Designing a minibinder against archaeal F(420)H(2) dehydrogenase subunit C

The target is F(420)H(2) dehydrogenase subunit C from Archaea, possibly just one domain of it.

Target sequence: MTTTEELISQVLKGLPVQVKRDRRIFIPVSRNDLIKTVKVLSSELNVKHLSTITARDIGKEIEILYHFLLSGVVITIRTICPKDDPIIDSIVNIFPGAVLYERELNDLLGVVPKGHPDLRRLVLPDDWVGGYPLRKDWKPPQESEE

Starting binder: GKKYEYYPVARITIIDKDGEPYIFEFPINSDSEEEKEKAKEEAEKLAKKYDDGEIIQIIPFRKVR

Here is the predicted structure of the unmutated complex.
Amino acid sequence: MTTTEELISQVLKGLPVQVKRDRRIFIPVSRNDLIKTVKVLSSELNVKHLSTITARDIGKEIEILYHFLLSGVVITIRTICPKDDPIIDSIVNIFPGAVLYERELNDLLGVVPKGHPDLRRLVLPDDWVGGYPLRKDWKPPQESEE
Amino acid sequence: GKKYEYYPVARITIIDKDGEPYIFEFPINSDSEEEKEKAKEEAEKLAKKYDDGEIIQIIPFRKVR
């Protein structure tokens, strides 16, 4: 563990930190703890860079990973939301760079980023009515619509 | 309503050792376990190419064209 990782771990002491390998820190939290955890990165560590948001359908839940970069260390916050209640707080007010990543979550997985300033179609066609293509239970429309 | 065409892809996300994300989508023939294994092999090759990067995600899904 580098000196930078040691400093990050000290700041994150009250959080469920897991270090997966050198310069990779993983923080699995409930969705209710997401905003609190993101604020710790912003306010206590002065993280400025959100590299990307990734997500996947893991069965009954959607897993969402927020990948941040600080001084060569990638810090990943992991959370989940239920597929039948797929609401998560938007982080855009803390990290404006999340705007388009969160729109993709909504488009492809049906995650609803509560408080997002401009939630609209991003990657799917504007007239899309075919559901959420990244969900495991998704099937493409079998017959054409009008 | 427009007719949509779909093709199966594997989406692979890698974060390299410097923290840069790389997202790849490559066509697969189906959602079968054989095609998923091909996707894992491709992801491992990509990880080596990107400084032994960490494979964050491998997802088969159907992409709209």
């Amino acid at each position: 563990m580098t000196t930078t990782e040691e400093l990050i771990s000290q700041v994150l002491k009250g959080l469920p930190v897991q270090v997966k390998r050198d310069r990779r820190i993983f923080i699995p939290v409930s969705r209710n703890d997401l905003i609190k955890t993101v604020k710790v990165l912003s306010s206590e560590l002065n993280v400025k860079h959100l590299s990307t948001i990734t997500a996947r359908d893991i069965g009954k839940e959607i897993e969402i990973l927020y990948h941040f970069l600080l001084s060569g260390v990638v810090i990943t916050i992991r959370t989940i939301c239920p597929k039948d209640d797929p609401i998560i707080d938007s982080i855009v007010n803390i990290f404006p760079g999340a705007v388009l990543y969160e729109r993709e979550l909504n488009d492809l997985l049906g995650v609803v980023p509560k408080g997002h300033p401009d939630l609209r179609r991003l990657v799917l066609p504007d007239d899309w009515v075919g559901g959420y293509p990244l969900r495991k239970d998704w099937k493409p429309p079998q017959e054409s619509e009008e | 309503g427009k007719k949509y065409e779909y093709y199966p892809v594997a989406r692979i996300t890698i974060i390299d050792k410097d923290g840069e994300p790389y997202i790849f989508e490559f066509p697969i023939n189906s959602d079968s376990e054989e095609e998923k294994e091909k996707a894992k092999e491709e992801a491992e090759k990509l990880a080596k190419k990107y400084d032994d990067g960490e494979i964050i995600q491998i997802i088969p899904f159907r992409k709209v064209r």

All structures and binding effects described here are computed, and none has been measured.

Mutant 1 makes I59R and R62K in the binder's third strand. The starting design, which is the initial template, has no reliable placement on the target, so neither old residue has known partners. The mutant ranks worse. It cannot be placed reliably either, leaving no contacts to explain the drop.

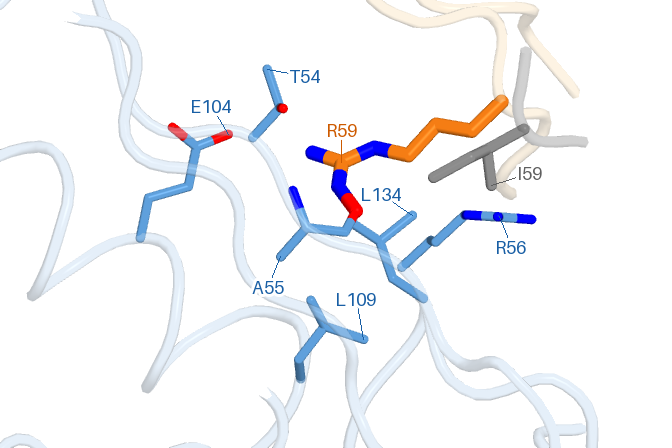
I59R near target Thr54, Arg56, Glu104 and Leu134, with the old side chain gray, the new one orange and target residues blue. The close-ups each come from a single predicted structure, whose polar contacts are dashed; the discussion ignores those that don't recur across predictions.

Mutant 2 combines Y4I and D52A in loops with G19R in the second strand, again with no known contacts to start from. It is a poorer predicted binder. It gives up an aromatic ring, a negative charge and a flexible glycine, but with docking still uncertain, the cause stays open.

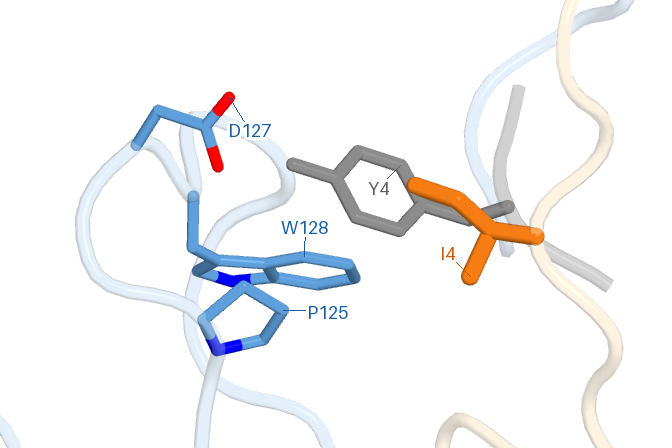
Y4I with target Pro125, Asp127 and Trp128.

Mutant 3 puts E54F and I59V into the third strand, trading an acid for an aromatic ring and shortening a hydrophobic side chain, both without assigned partners. The ranking hardly moves, and no dependable binding mode emerges.

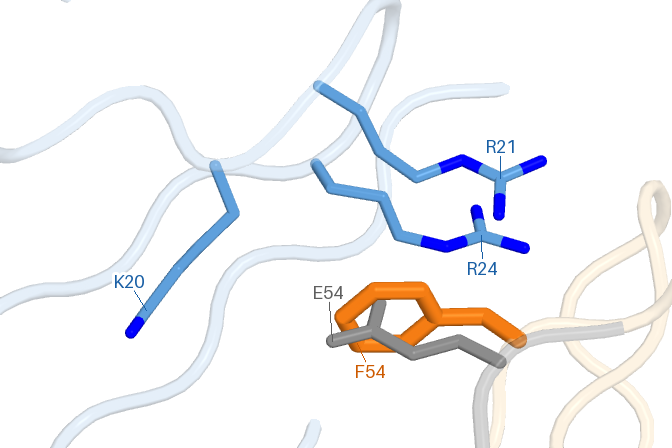
E54F with target Lys20, Arg21 and Arg24.

Mutant 4 carries K17P in a loop, P27L in the second strand, and Q57L and K63R in the third, none with established contacts. The mutations are predicted to diminish binding. Adding one proline and removing another could disturb the backbone, but the complex is too uncertain to tell.

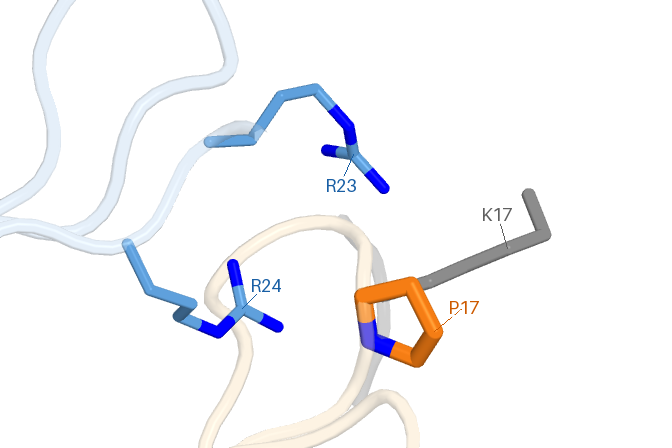
K17P with target Arg23 and Arg24.

Mutant 5 reverses a loop charge with K17E and makes the second strand more polar with I23T. The old residues' partners are unknown. Predicted binding is about unchanged, and neither new residue keeps steady contact with the target. The starting design remains the template.

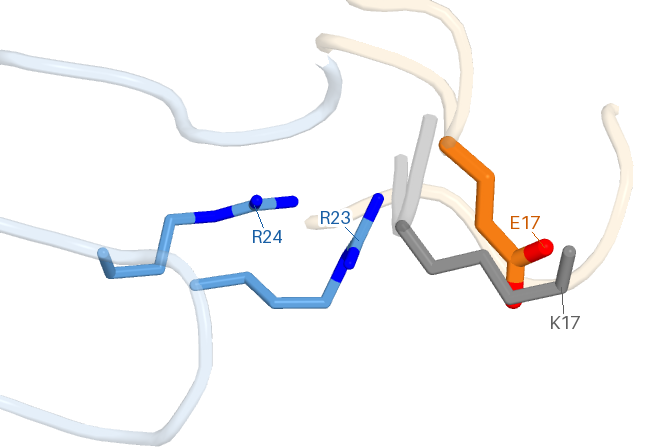
K17E with target Arg23 and Arg24.

Mutant 6 has K17R and G53P in loops, plus I56V and V64P in the third strand, all at positions with no assigned contacts. It ranks better and becomes the template. An interface can now be read: Val56 packs against target His67, Pro64 rests on target Trp128, and the Pro53 backbone hydrogen-bonds to target Arg21. Arg17 lies near target Arg23, a like-charge pairing that would normally repel. The prolines may stiffen the binder in a useful shape, though the credit belongs to all four mutations together.

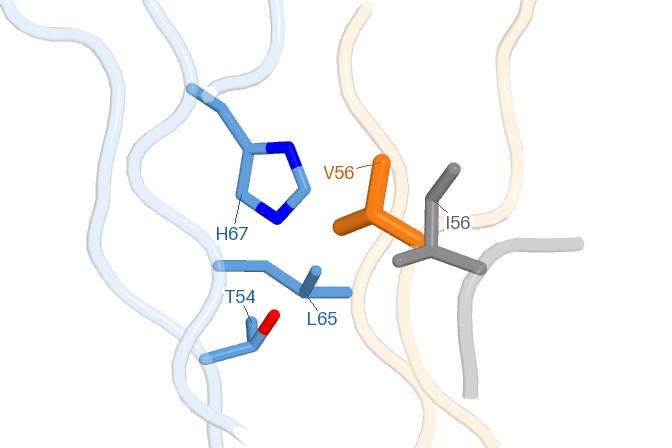
I56V with target Thr54, Leu65 and His67.

Mutant 7 introduces R17E, D18E and R62L. In the template, Arg17 is near target Arg23, Asp18 grazes target Leu69, and Arg62 lies against target Trp138 and Pro140. The result is level with the template. Both glutamates only brush Leu69, Leu62 keeps the arginine's partners, and binder Lys3 gains packing with target Glu143. Removing the like-charge pair brings no net benefit, and position 62 seems to need nonpolar surface more than charge.

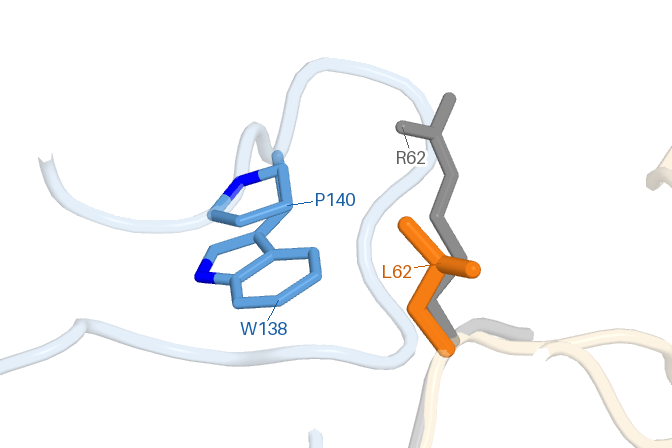
R62L with target Trp138 and Pro140.

Mutant 8 alters the second strand with G19W and P21V. The Gly19 backbone hydrogen-bonds to target Ser51, while Pro21 packs against Ser51 and Thr52. By the model, this mutant is less likely to bind, and its placement becomes unreliable. The strand runs close to the target, so a tryptophan may simply not fit where glycine sits, although the valine could contribute.

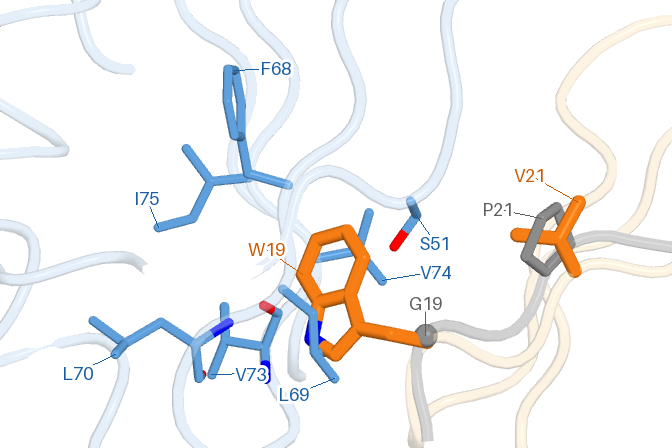
G19W and P21V, overlaid on the template's pose, with target Ser51, Leu69 and Val74.

Mutant 9 pairs K3E with R62H. Lys3, in the opening loop, barely reaches target Glu145 and Glu146, and Arg62 lies on target Trp138 and Pro140. The two designs rank about equally. Glu3 has no lasting contact, binder Pro21 loses its packing on target Ser51, and His62 keeps both partners. That patch apparently accepts quite different side chains.

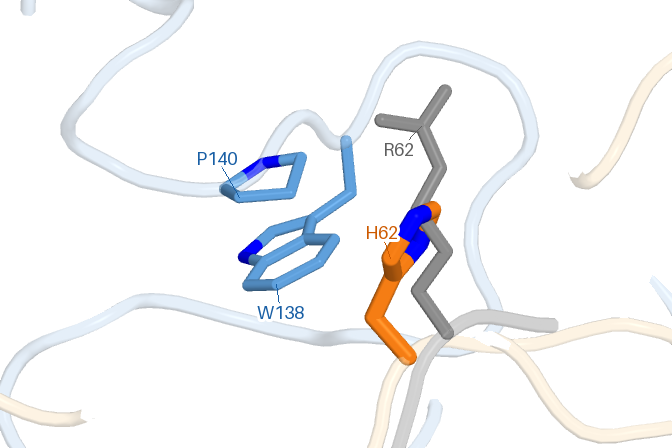
R62H with target Trp138 and Pro140.

Mutant 10 makes Y6E and P53K. Tyr6, in the first strand, nestles among target Trp128, Trp138, Pro140 and Pro141, and the Pro53 backbone bonds to target Arg21. The mutant is inferior by the score and has no dependable pose. A carboxylate is probably a poor substitute for a ring among tryptophans and prolines, and lysine adds positive charge near an arginine. Either could be responsible.

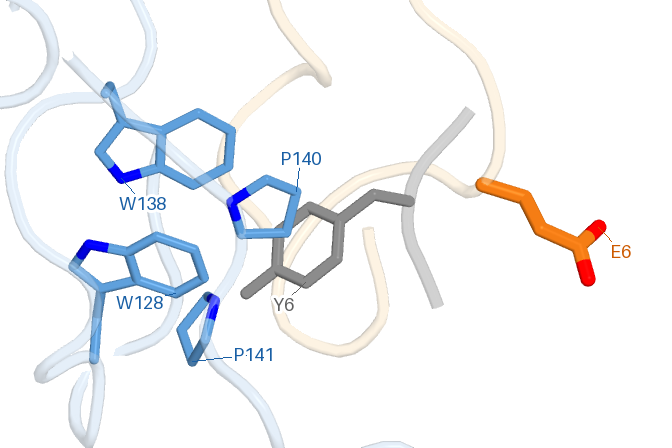
Y6E, overlaid on the template's pose, with target Trp128, Trp138, Pro140 and Pro141.

Mutant 11 tries Y6H with P21S, changing the tyrosine in that same cluster and the proline on target Ser51 and Thr52. Predicted binding holds roughly steady. His6 retains all the tyrosine's partners, while Ser21 packs only on Thr52. Set beside the glutamate, this suggests that a flat ring is what counts at position 6.

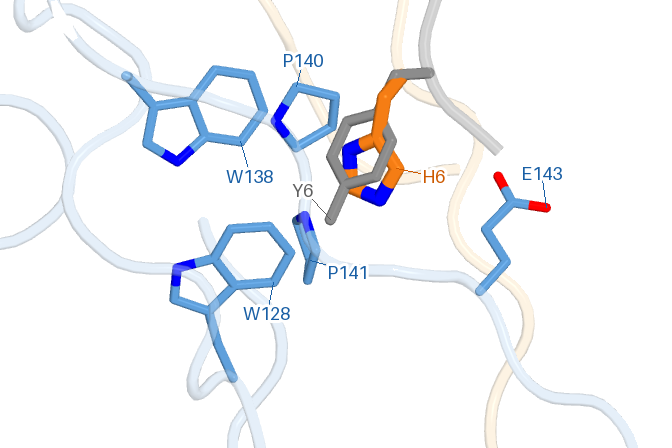
Y6H with target Trp128, Trp138, Pro140 and Pro141.

Mutant 12 consists of R11K and P53G. First-strand Arg11 forms a salt bridge with target Glu104, and Pro53 has its backbone bond to target Arg21. The ranking is essentially the same. Lys11 preserves the bridge, but Gly53 has no steady contact and binder Asp52 loses a salt bridge to target Arg23. Those loop contacts, and the proline itself, look dispensable.

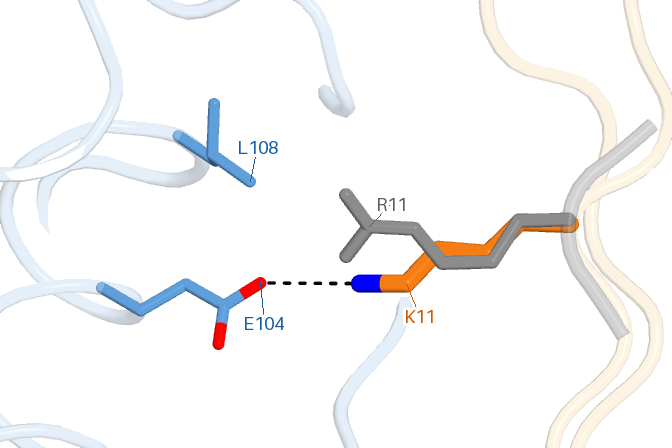
R11K with target Glu104 and Leu108.

Mutant 13 combines P53E, E54L and F61L. Next to Pro53 and its bond to target Arg21, Glu54 makes salt bridges with target Arg21 and Arg24 and also packs on Arg24. Further along the third strand, Phe61 rests on target Leu134. The mutant ranks worse and no longer docks convincingly. Since position 53 tolerates glycine, the lost salt bridges or the lost ring are likelier causes, but neither is isolated.

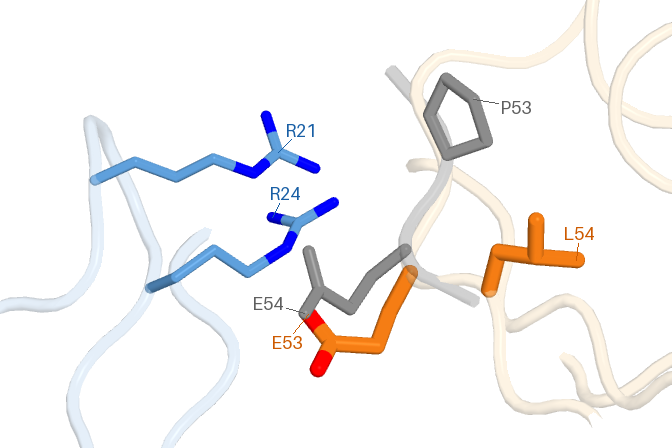
P53E and E54L, overlaid on the template's pose, with target Arg21 and Arg24.

Mutant 14 makes K2R, R11I and R62L. Lys2 has no steady partner, Arg11 bridges to target Glu104, and Arg62 covers target Trp138 and Pro140. The set is predicted to boost binding and is carried forward. Arg2 forms a salt bridge with target Asp127, Ile11 makes no steady contact, and Leu62 stays on Trp138. Binder Phe61 gains target Leu108, Arg17 packs on target Arg23, and Asp52 bridges to target Arg24, while Tyr6 loses packing on target Pro141 and Glu54 on Arg24. R62L also appears in neutral mutant 7, so the new bridge or the extra hydrophobic packing may matter more. The Glu104 bridge is evidently not essential.

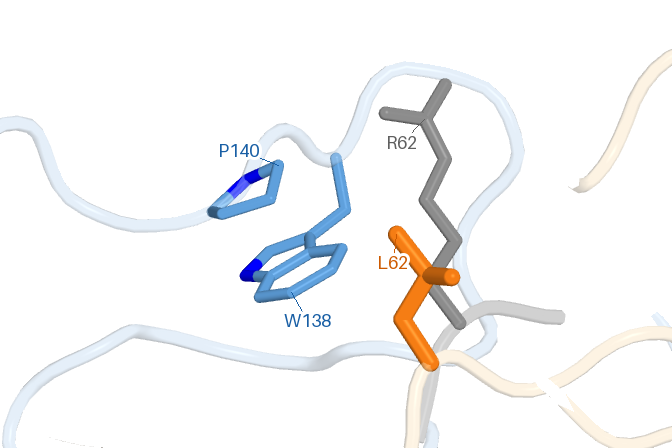
R62L with target Trp138 and Pro140.

Mutant 15 trims two strand residues with P21A and I59A. Pro21 now touches target Thr52, and Ile59 lies against target Arg56 and Leu134. This is a better predicted binder and the new template. Ala21 packs on both Ser51 and Thr52, Ala59 keeps Leu134, and the binder's Asp16 backbone bonds to target Arg24. Tyr4 loses a hydrogen bond to target Asp127, and Asp52 loses its bridges to target Arg23 and Arg24. Small side chains may let the sheet settle closer.

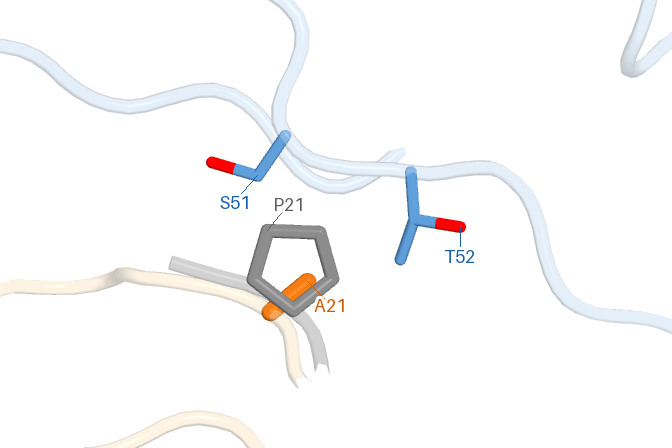
P21A with target Ser51 and Thr52.

Mutant 16 brings together Y4I, Y6M and G19W. Tyr4 packs on target Pro125 and Trp128 and hydrogen-bonds to the Asp127 backbone. Tyr6 contacts target Trp128, Trp138 and Pro140, and the Gly19 backbone bonds to target Ser51. The mutant ranks far worse, with no trustworthy pose. Stripping both rings from the tryptophan patch while crowding position 19 plausibly damages two regions at once.

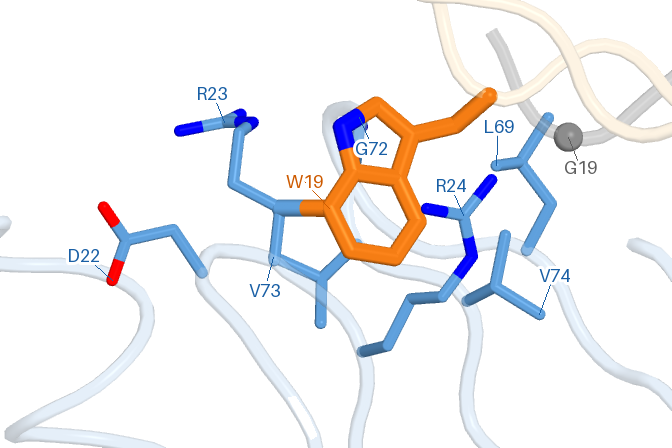
G19W with target Arg23, Arg24, Leu69 and Val74.

Mutant 17 adds hydroxyl groups with I23T and P60S. These strand residues only skim the target, Ile23 at Thr52 and Pro60 at Leu134. It is superior by the score and takes over as template. Thr23 has no steady contact and Ser60 still just brushes Leu134. Elsewhere, binder Val56 gains a backbone bond to target Thr54 and Tyr4 regains its bond to target Asp127, while Glu54 loses target Arg21 and Ala59 loses Leu134. Unlike proline, serine has a backbone NH, so it may make the third strand more regular.

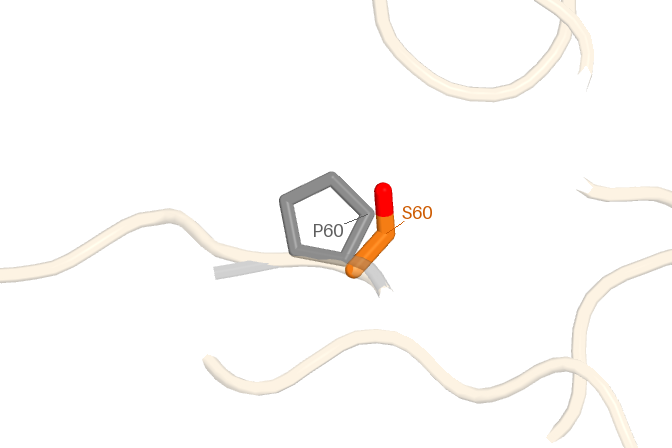
P60S, with no target residue close enough to draw.

Mutant 18 changes the binder's helix with E35M, K38E and K49Q, where no old residue steadily touches the target. By the model it is more likely to bind, and all three mutations are kept. The new residues make no steady contact either. Binder Ala59 returns to target Leu134, but Arg17 stops packing on target Arg23, and backbone bonds from Gly19 to target Ser51 and from Asp52 to target Arg24 disappear. These contacts do not explain the gain, which might come from helix stability or overall charge.

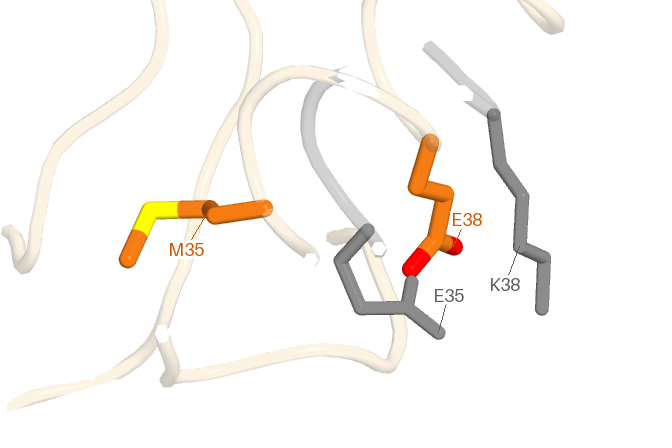
E35M and K38E, with no target residue close enough to draw.

Mutant 19 makes G19V and K63R. Gly19 lightly touches target Ser51, Leu69 and Val74, and Lys63 grazes target Val123. It is a far poorer predicted binder. Val19 brushes only Leu69 and binder Ala21 loses Ser51, although Arg63 hydrogen-bonds to the Val123 backbone and Leu62 gains target Trp138. Every mutant replacing Gly19 ranks worse, suggesting a need for glycine's small size or backbone freedom. It is never changed alone, however, and K63R also appears in another poorer mutant.

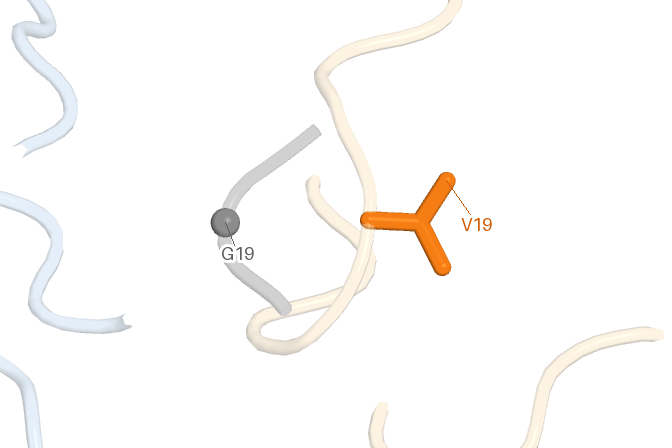
G19V, with the old binder overlaid on the new pose and no target residue close enough to draw.

The best design overall is mutant 18, which accumulates the mutations of mutants 6, 14, 15, 17 and 18. It ranks far better than the start and has a confidently predicted interface.

Final binder: GRKYEYYPVAIITIIDRDGEAYTFEFPINSDSEEMKEEAKEEAEKLAKQYDDPEIVQIASFLKPR

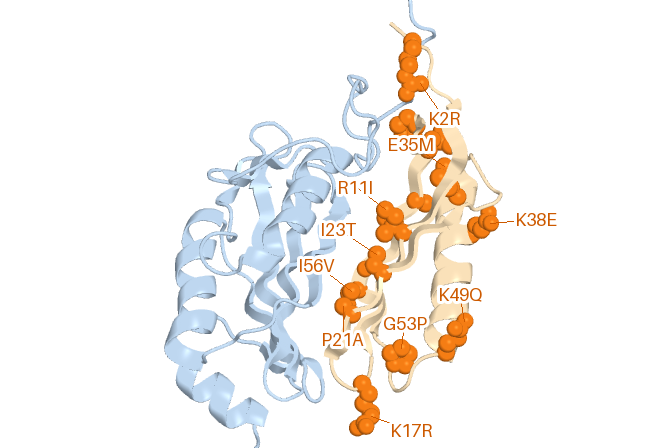
The whole final complex, with the target pale blue, the binder pale orange and side chains that differ from the start as orange spheres.

The predictions favor a binder that covers the target's tryptophan and proline patch with rings. Binder Tyr4 and Pro64 meet target Pro125 and Trp128, Tyr6 lies among Trp128, Trp138, Pro140 and Pro141, and Phe61 covers Leu108, Pro133 and Leu134. Histidine can serve at position 6, and position 62 accepts leucine, histidine or arginine. Along the sheet, small or modest side chains are favored: Gly19, Ala21 on target Ser51 and Thr52, Ile15 and Val56 on His67, Thr13 and Gln57 on Thr54, and Ala59 on Leu134.

At the edges, the modelled interface pairs opposite charges, with binder Arg2 and Lys3 facing target Asp127 and Glu143, and binder Asp52 and Glu54 facing target Arg21 and Arg24. Bearing in mind that every mutant changes several residues, the predictions argue against putting a side chain at position 19, removing the rings at positions 4 and 6, or giving up Glu54 and Phe61 together.